Side-chain swaps in a nanobody against the antitoxin RelB

The target, the addiction module antitoxin RelB from Geomonas (possibly one domain of it), is: MGLLDQLRETARSQHDAVGLPAWLVEDILALCAAPSLTEGRTELLGLLLRQVEEFDSYAGAGCFGDSVSAATIEGTLNRLRGH

The starting nanobody is: EVQLQASGGGLVQAGGSLRLSCAASGRTSSIFSMAWFRQAPGKEREFVTAILVEYDFASYTDSVKGRFTISRDNAKNTVYLEMNSLKPEDTAVYYCATASRPISGHWRRVDGNNYWGQGTQVTVSS

Predicted complex (target, then binder):
Amino acid sequence: MGLLDQLRETARSQHDAVGLPAWLVEDILALCAAPSLTEGRTELLGLLLRQVEEFDSYAGAGCFGDSVSAATIEGTLNRLRGH
Amino acid sequence: EVQLQASGGGLVQAGGSLRLSCAASGRTSSIFSMAWFRQAPGKEREFVTAILVEYDFASYTDSVKGRFTISRDNAKNTVYLEMNSLKPEDTAVYYCATASRPISGHWRRVDGNNYWGQGTQVTVSS
């Protein structure tokens, strides 16, 4: 299973399982539909996948933890989109 | 180009339900997302809900979560908005729109949608 397939599957699963925000799922799905933004970007896509896998809806509540917040995922998305 | 036909608006009492339809024709294979926006008198047009067509993934603005449901028919060229537990605050002209490019967040913005249907009036009496 390729990285884009894993991203799509994991984003949807994390939405259902731990509340990954719908706007993040939508942005990940849109990225996966845009080959010009993903081609040749294996390291960033791998990072994004790990961040989505490690998302914890409680991480953004001001706690110190190793869990990944929505803001962290958005930051990696912005790097892939050329921001 | 895509043509959109929205229908199903009307007058309903608070607590009631309505079902809006948006039928797409033309170059429908280019559609990435289909969305509903609404515009109340004196307000700007605002995002309500969208579905990412090929993924069958829906999202909602907070004020309608749990009350509104967007769905598609099997043909994938028509979307519906089931509106339940309607409130006077839901009174607006409802518009359907499509975006053809998978550009992050554009389907949630007015200027990010390529084609628009005519509005259909929803009026919720108290």
């Amino acid at each position: 299973m390729g990285l884009l397939d894993q991203l799509r599957e994991t984003a949807r699963s994390q939405h259902d399982a731990v509340g990954l925000p719908a706007w993040l799922v939508e942005d990940i799905l849109a990225l996966c539909a845009a080959p010009s933004l993903t081609e040749g970007r294996t390291e960033l896509l791998g990072l994004l996948l790990r961040q989505v896998e490690e998302f914890d809806s409680y991480a953004g509540a001001g706690c110190f933890g190793d869990s990944v917040s929505a803001a962290t995922i958005e930051g990696t998305l912005n790097r892939l989109r050329g921001h | 180009e895509v043509q959109l036909q929205a229908s199903g608006g009307g007058l309903v009492q608070a607590g009631g339900s309505l079902r809006l339809s948006c039928a797409a024709s033309g170059r429908t294979s280019s559609i990435f997302s289909m969305a509903w926006f609404r515009q109340a008198p004196g307000k700007e047009r605002e995002f309500v809900t969208a579905i990412l067509v090929e993924y069958d993934f829906a999202s909602y603005t907070d004020s309608v979560k749990g009350r509104f449901t967007i769905s598609r028919d099997n043909a994938k060229n028509t979307v519906y908005l089931e509106m339940n537990s309607l409130k006077p605050e839901d009174t607006a002209v409802y518009y359907c729109a499509t975006a053809s490019r998978p550009i992050s967040g554009h389907w949630r913005r007015v200027d990010g949608n390529n084609y628009w249907g005519q509005g259909t009036q929803v009026t919720v009496s108290s």

The site is helical, with charged R8, R12, E26, D27 and R81, nonpolar A22, V25, L29, A30 and A33, and the rings of H15 and W23. Numbering runs sequentially along each chain, not by an antibody scheme. Every structure and change in binding described here is computed, not measured. Each round alters the baseline, the best nanobody so far, and swaps always name nanobody residues.

What does H106F do in CDR3, where the histidine has no lasting contact with the target? The predicted effect is negative. The variant cannot be placed reliably on RelB, and the contacts do not explain why.

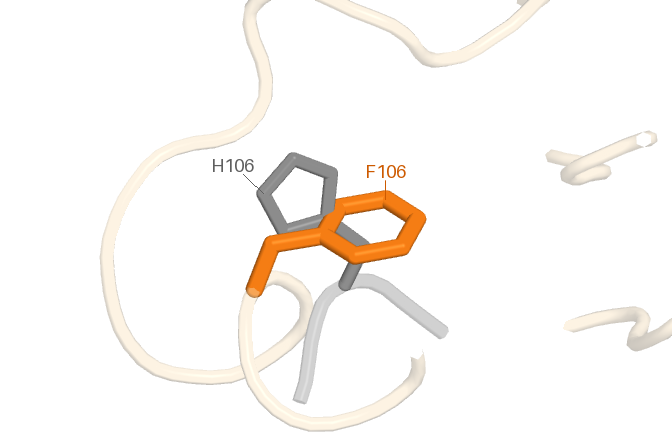
H106F, with no target residue near enough to draw; close-ups show old side chains in gray, new ones in orange and target residues in blue. Each close-up shows one of several predicted models, with close polar atoms joined by dashes; the description keeps to bonds found in a majority of the models.

What about P102L, replacing a CDR3 proline that rests against the target's A30 and A33? This swap is predicted to destabilize the complex, and the binding arrangement becomes uncertain. Leucine may be too bulky, or the loop may need proline's restricted backbone.

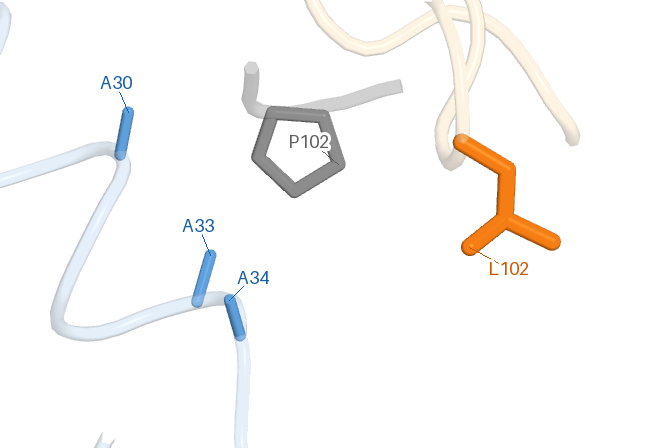
P102L, overlaid on the baseline's pose, with target A30, A33 and A34.

Does V110P matter, at a CDR3 position with no regular target contact? Predicted binding is about the same, and the baseline stays. Proline makes no steady contact either, so the position seems to lie outside the interface.

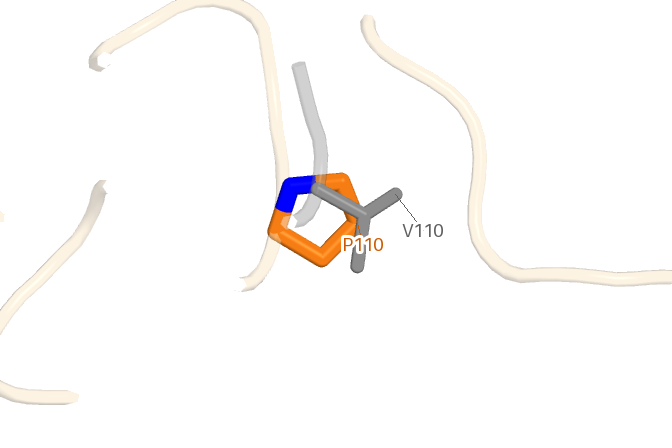
V110P, with no target residue near enough to draw.

How does F57L fare, given that this CDR2 ring lies against the target's H15, A22, V25, E26 and L29? The variant is predicted to bind more weakly, with no dependable placement. Leucine is hydrophobic too, but probably cannot cover the same surface as a broad, flat ring.

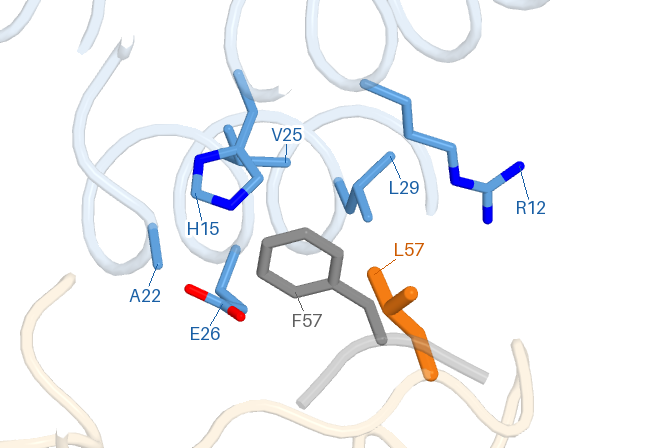
F57L with target R12, H15, A22, V25, E26 and L29.

What happens with P102S, which puts a small polar residue where proline meets the target's A30 and A33? The modelled interaction gets weaker, and the pose is again in doubt. Since both a larger and a smaller residue fare poorly, proline's shaping of the loop is a likelier explanation than size alone.

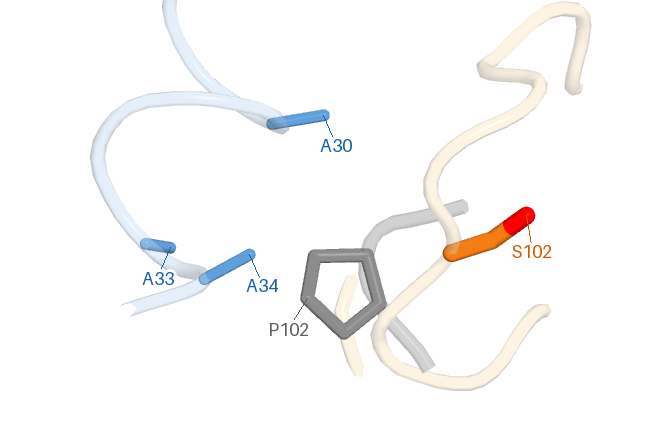
P102S with target A30, A33 and A34.

And F57M, which offers a flexible chain to the target patch of H15, A22, V25, E26 and L29? The predicted effect is negative, and no convincing pose emerges. As with leucine, hydrophobicity seems insufficient without the ring's shape.

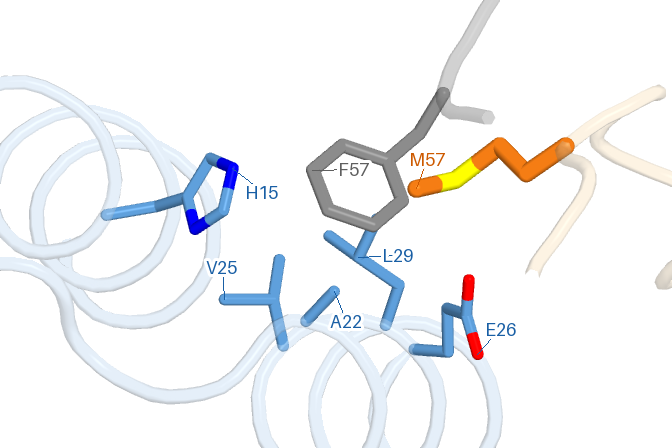
F57M with target H15, A22, V25, E26 and L29.

What follows from L52I/Y55F/W107V? In CDR2, L52 touches the target's E26 and L29, while Y55 lies against R8 and L29, hydrogen-bonds to the L29 backbone and makes a backbone hydrogen bond with R12. In CDR3, W107 contacts the target's E26 and A30 and hydrogen-bonds to E26. The combination is predicted to bind far more tightly and becomes the baseline.

I52 keeps leucine's partners, F55 gives up only the hydrogen bond to L29, and V107 simply touches E26. The pose shifts: nanobody F32 reaches target L29 and nanobody I103 reaches A30, while P102 leaves A30 and A33 and S104 loses its hydrogen bond to D27. Better nonpolar seating may outweigh the lost bonds, but no single swap can be credited.

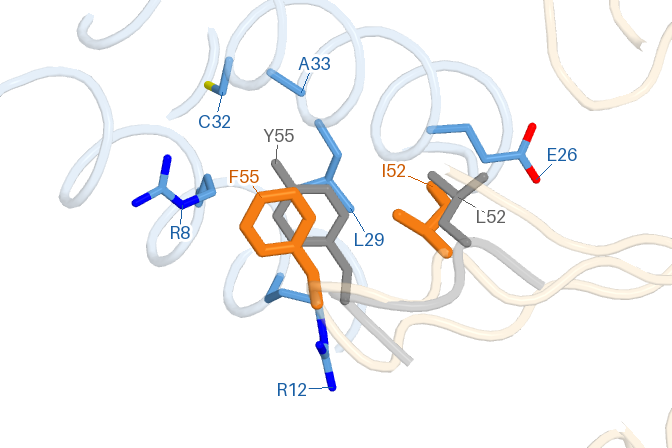
Y55F and L52I with target R8, R12, E26, L29, C32 and A33.

How does this baseline respond to F32W/F55A/H106Y? F32 in CDR1 covers the target's L29, A30 and A33, F55 meets R8, R12 and L29, and H106 now hydrogen-bonds to D27. Together the swaps are predicted to destabilize the complex. W32 keeps the same partners, but A55 loses R8 and Y106 holds no steady contact. Nanobody I103 also leaves A30, although P102 returns to it and R108 adds packing against E26. The losses may explain the result, but the blame cannot be divided among the swaps.

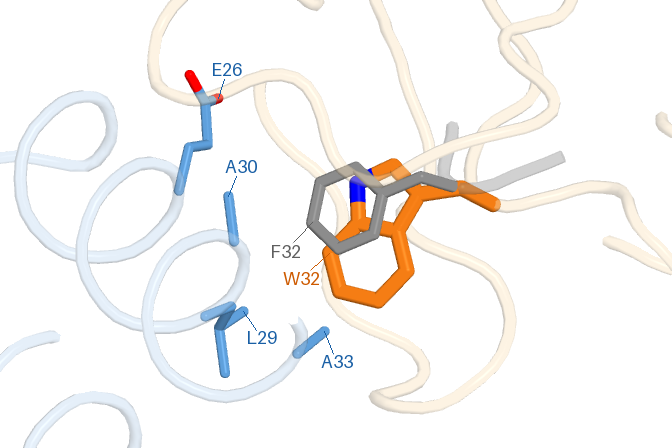
F32W with target E26, L29, A30 and A33.

What does H106A do alone, removing the side chain that hydrogen-bonds to the target's D27? The modelled interaction gets weaker. Alanine makes no lasting contact, and nanobody I103 again leaves A30 as R108 settles against E26. Phenylalanine was unfavorable here even before the D27 bond appeared, so histidine may support the loop as well as offer a polar partner.

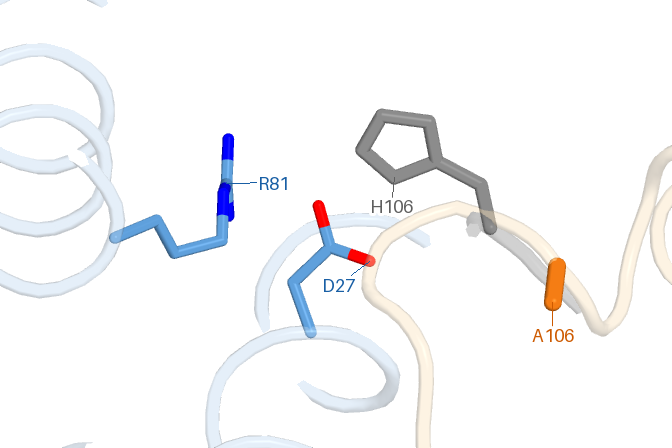
H106A with target D27 and R81.

What comes of A99L, enlarging a CDR3 residue with no steady target contact? It is predicted to stabilize the complex and is carried forward. Leucine only grazes the target's A30, which hardly explains the gain. It may fill space under the loop.

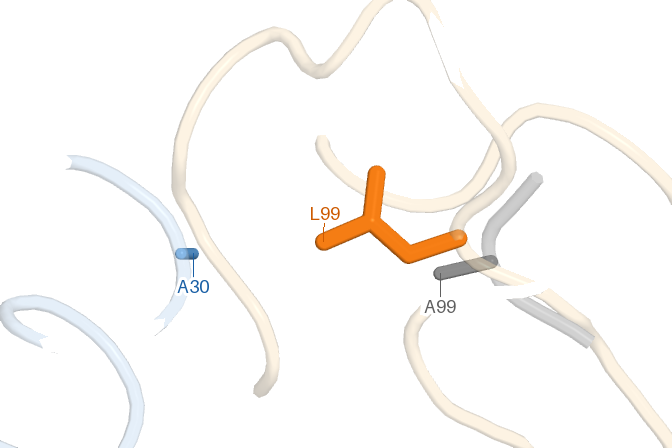
A99L with target A30.

What is the effect of F55D, putting an acid where the ring lies against the target's R8, R12 and L29? The variant is predicted to bind more tightly and becomes the baseline. D55 forms salt bridges with both arginines and a backbone hydrogen bond with R12, while still touching R12 and L29. Nanobody E54 gains packing against R8 and F57 against L29, though H106 loses contact with R81. Matching the arginines' positive charge probably offers more than a ring does.

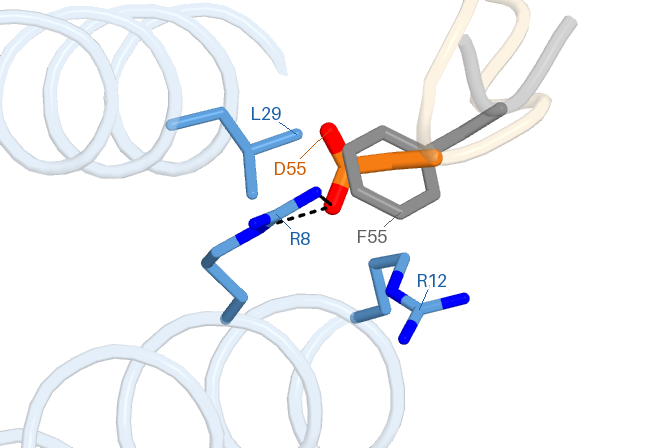
F55D with target R8, R12 and L29.

What about F57L/S59R/I103F? F57 now spans the target's R12, H15, A22, V25, E26 and L29, S59 in CDR2 hydrogen-bonds to E26, and I103 in CDR3 sits against A30 and A33. The predicted effect is strongly negative, and the complex cannot be modelled with confidence. F57L was already unfavorable alone in the starting design and may be largely responsible, so this round says little about the other swaps.

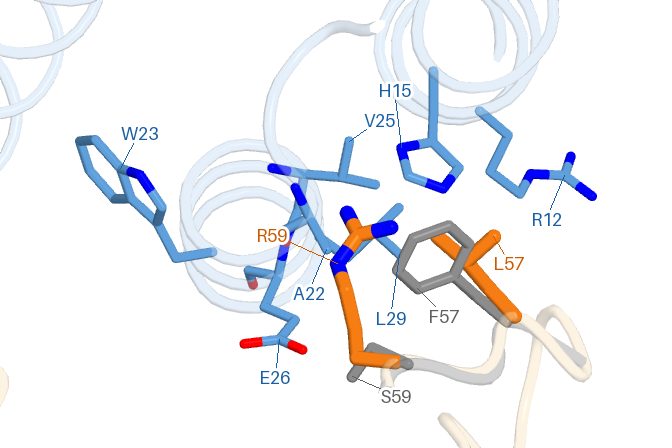
F57L and S59R, overlaid on the baseline's pose, with target R12, H15, A22, W23, V25, E26 and L29.

How does F32M change things, replacing the ring over the target's L29, A30 and A33? The modelled interaction gets much weaker. Methionine keeps only A33, while nanobody F57 loses A22 and I103 loses A33. New contacts from nanobody S59, H106 and V107 to target E26, R81 and D27, respectively, do not appear to compensate. An aromatic ring probably covers this nonpolar stretch better than a narrow chain.

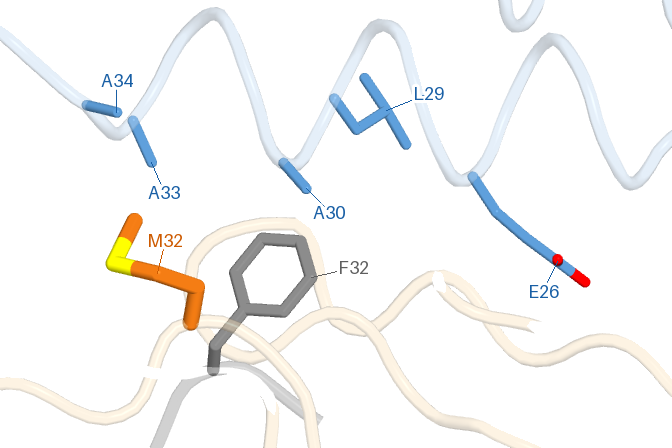
F32M with target E26, L29, A30, A33 and A34.

What does F57V do, setting a short, branched side chain where the ring reaches the target's R12, H15, A22, V25, E26 and L29? It is predicted to bind far more weakly, with no trustworthy pose. Valine, like leucine and methionine, likely leaves too much of this patch uncovered.

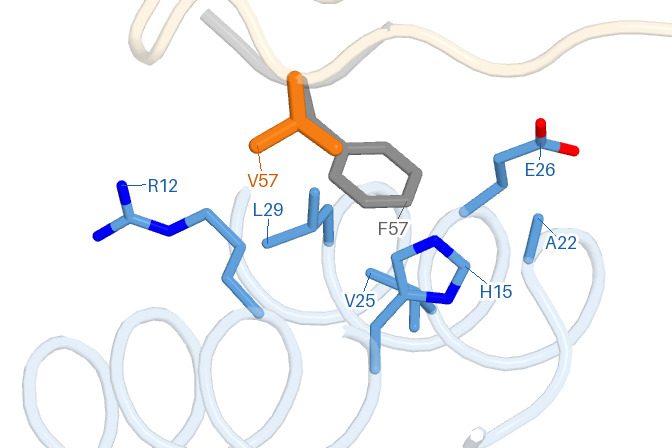
F57V, overlaid on the baseline's pose, with target R12, H15, A22, V25, E26 and L29.

Does E54S make a difference, given that this CDR2 glutamate lies against the target's R8 and forms a salt bridge with it? Predicted binding is essentially unchanged, and the baseline keeps E54. Serine merely brushes R8. The bridge may add little because neighboring D55 already pairs with that arginine.

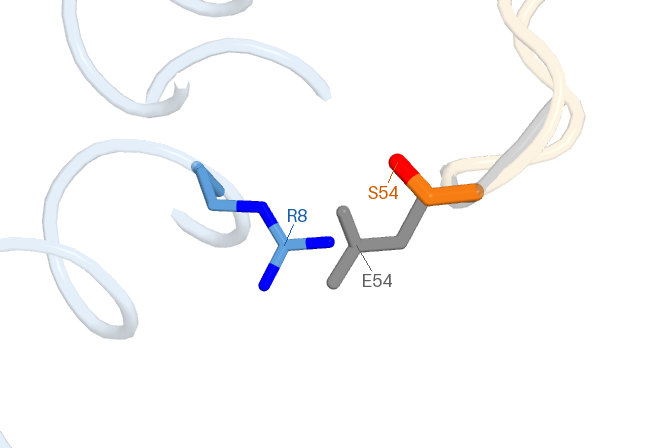
E54S with target R8.

And R101K, at a CDR3 arginine that only skims the target's A33? The predicted effect is neutral, and the swap is not kept. Lysine has no steady contact, and nanobody I103 loses A33. The position seems peripheral enough to accept either basic residue.

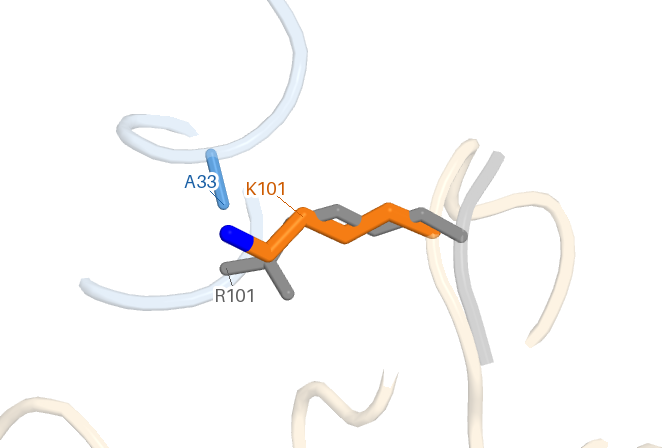
R101K with target A33.

The best design overall carries L52I/Y55D/A99L/W107V. It is predicted to bind far more tightly than the starting nanobody, and its interface is modelled with confidence.

Its sequence is: EVQLQASGGGLVQAGGSLRLSCAASGRTSSIFSMAWFRQAPGKEREFVTAIIVEDDFASYTDSVKGRFTISRDNAKNTVYLEMNSLKPEDTAVYYCATLSRPISGHVRRVDGNNYWGQGTQVTVSS

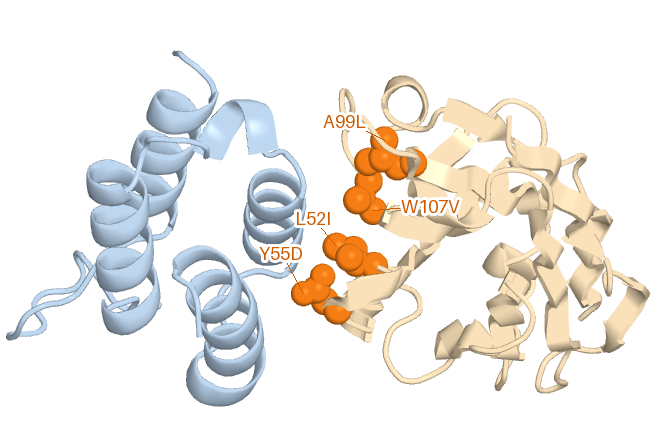
The whole final complex, with the target in pale blue, the nanobody in pale orange and side chains that differ from the start as orange spheres.

Against this target, the predictions favor aromatic cover of the nonpolar helical surface: nanobody F57 over the patch around A22, V25 and L29, and F32 over L29, A30 and A33. Nanobody I52 and I103 add branched hydrophobic packing alongside, and leucine is preferred to alanine at 99. They also favor complementary charge, above all an aspartate at 55 facing the target's R8 and R12. Target E26 is met by a hydrogen bond from nanobody S59 and a salt bridge from R108, which also rests against W23, although neither residue was tested alone.

The predictions argue against trading the rings at 57 or 32 for aliphatic chains. They also argue against replacing H106 or, at least in the starting pose, P102, even though neither is among the final design's main contacts. Nanobody positions 54, 101 and 110 tolerate the swaps tried and look like the places with most freedom.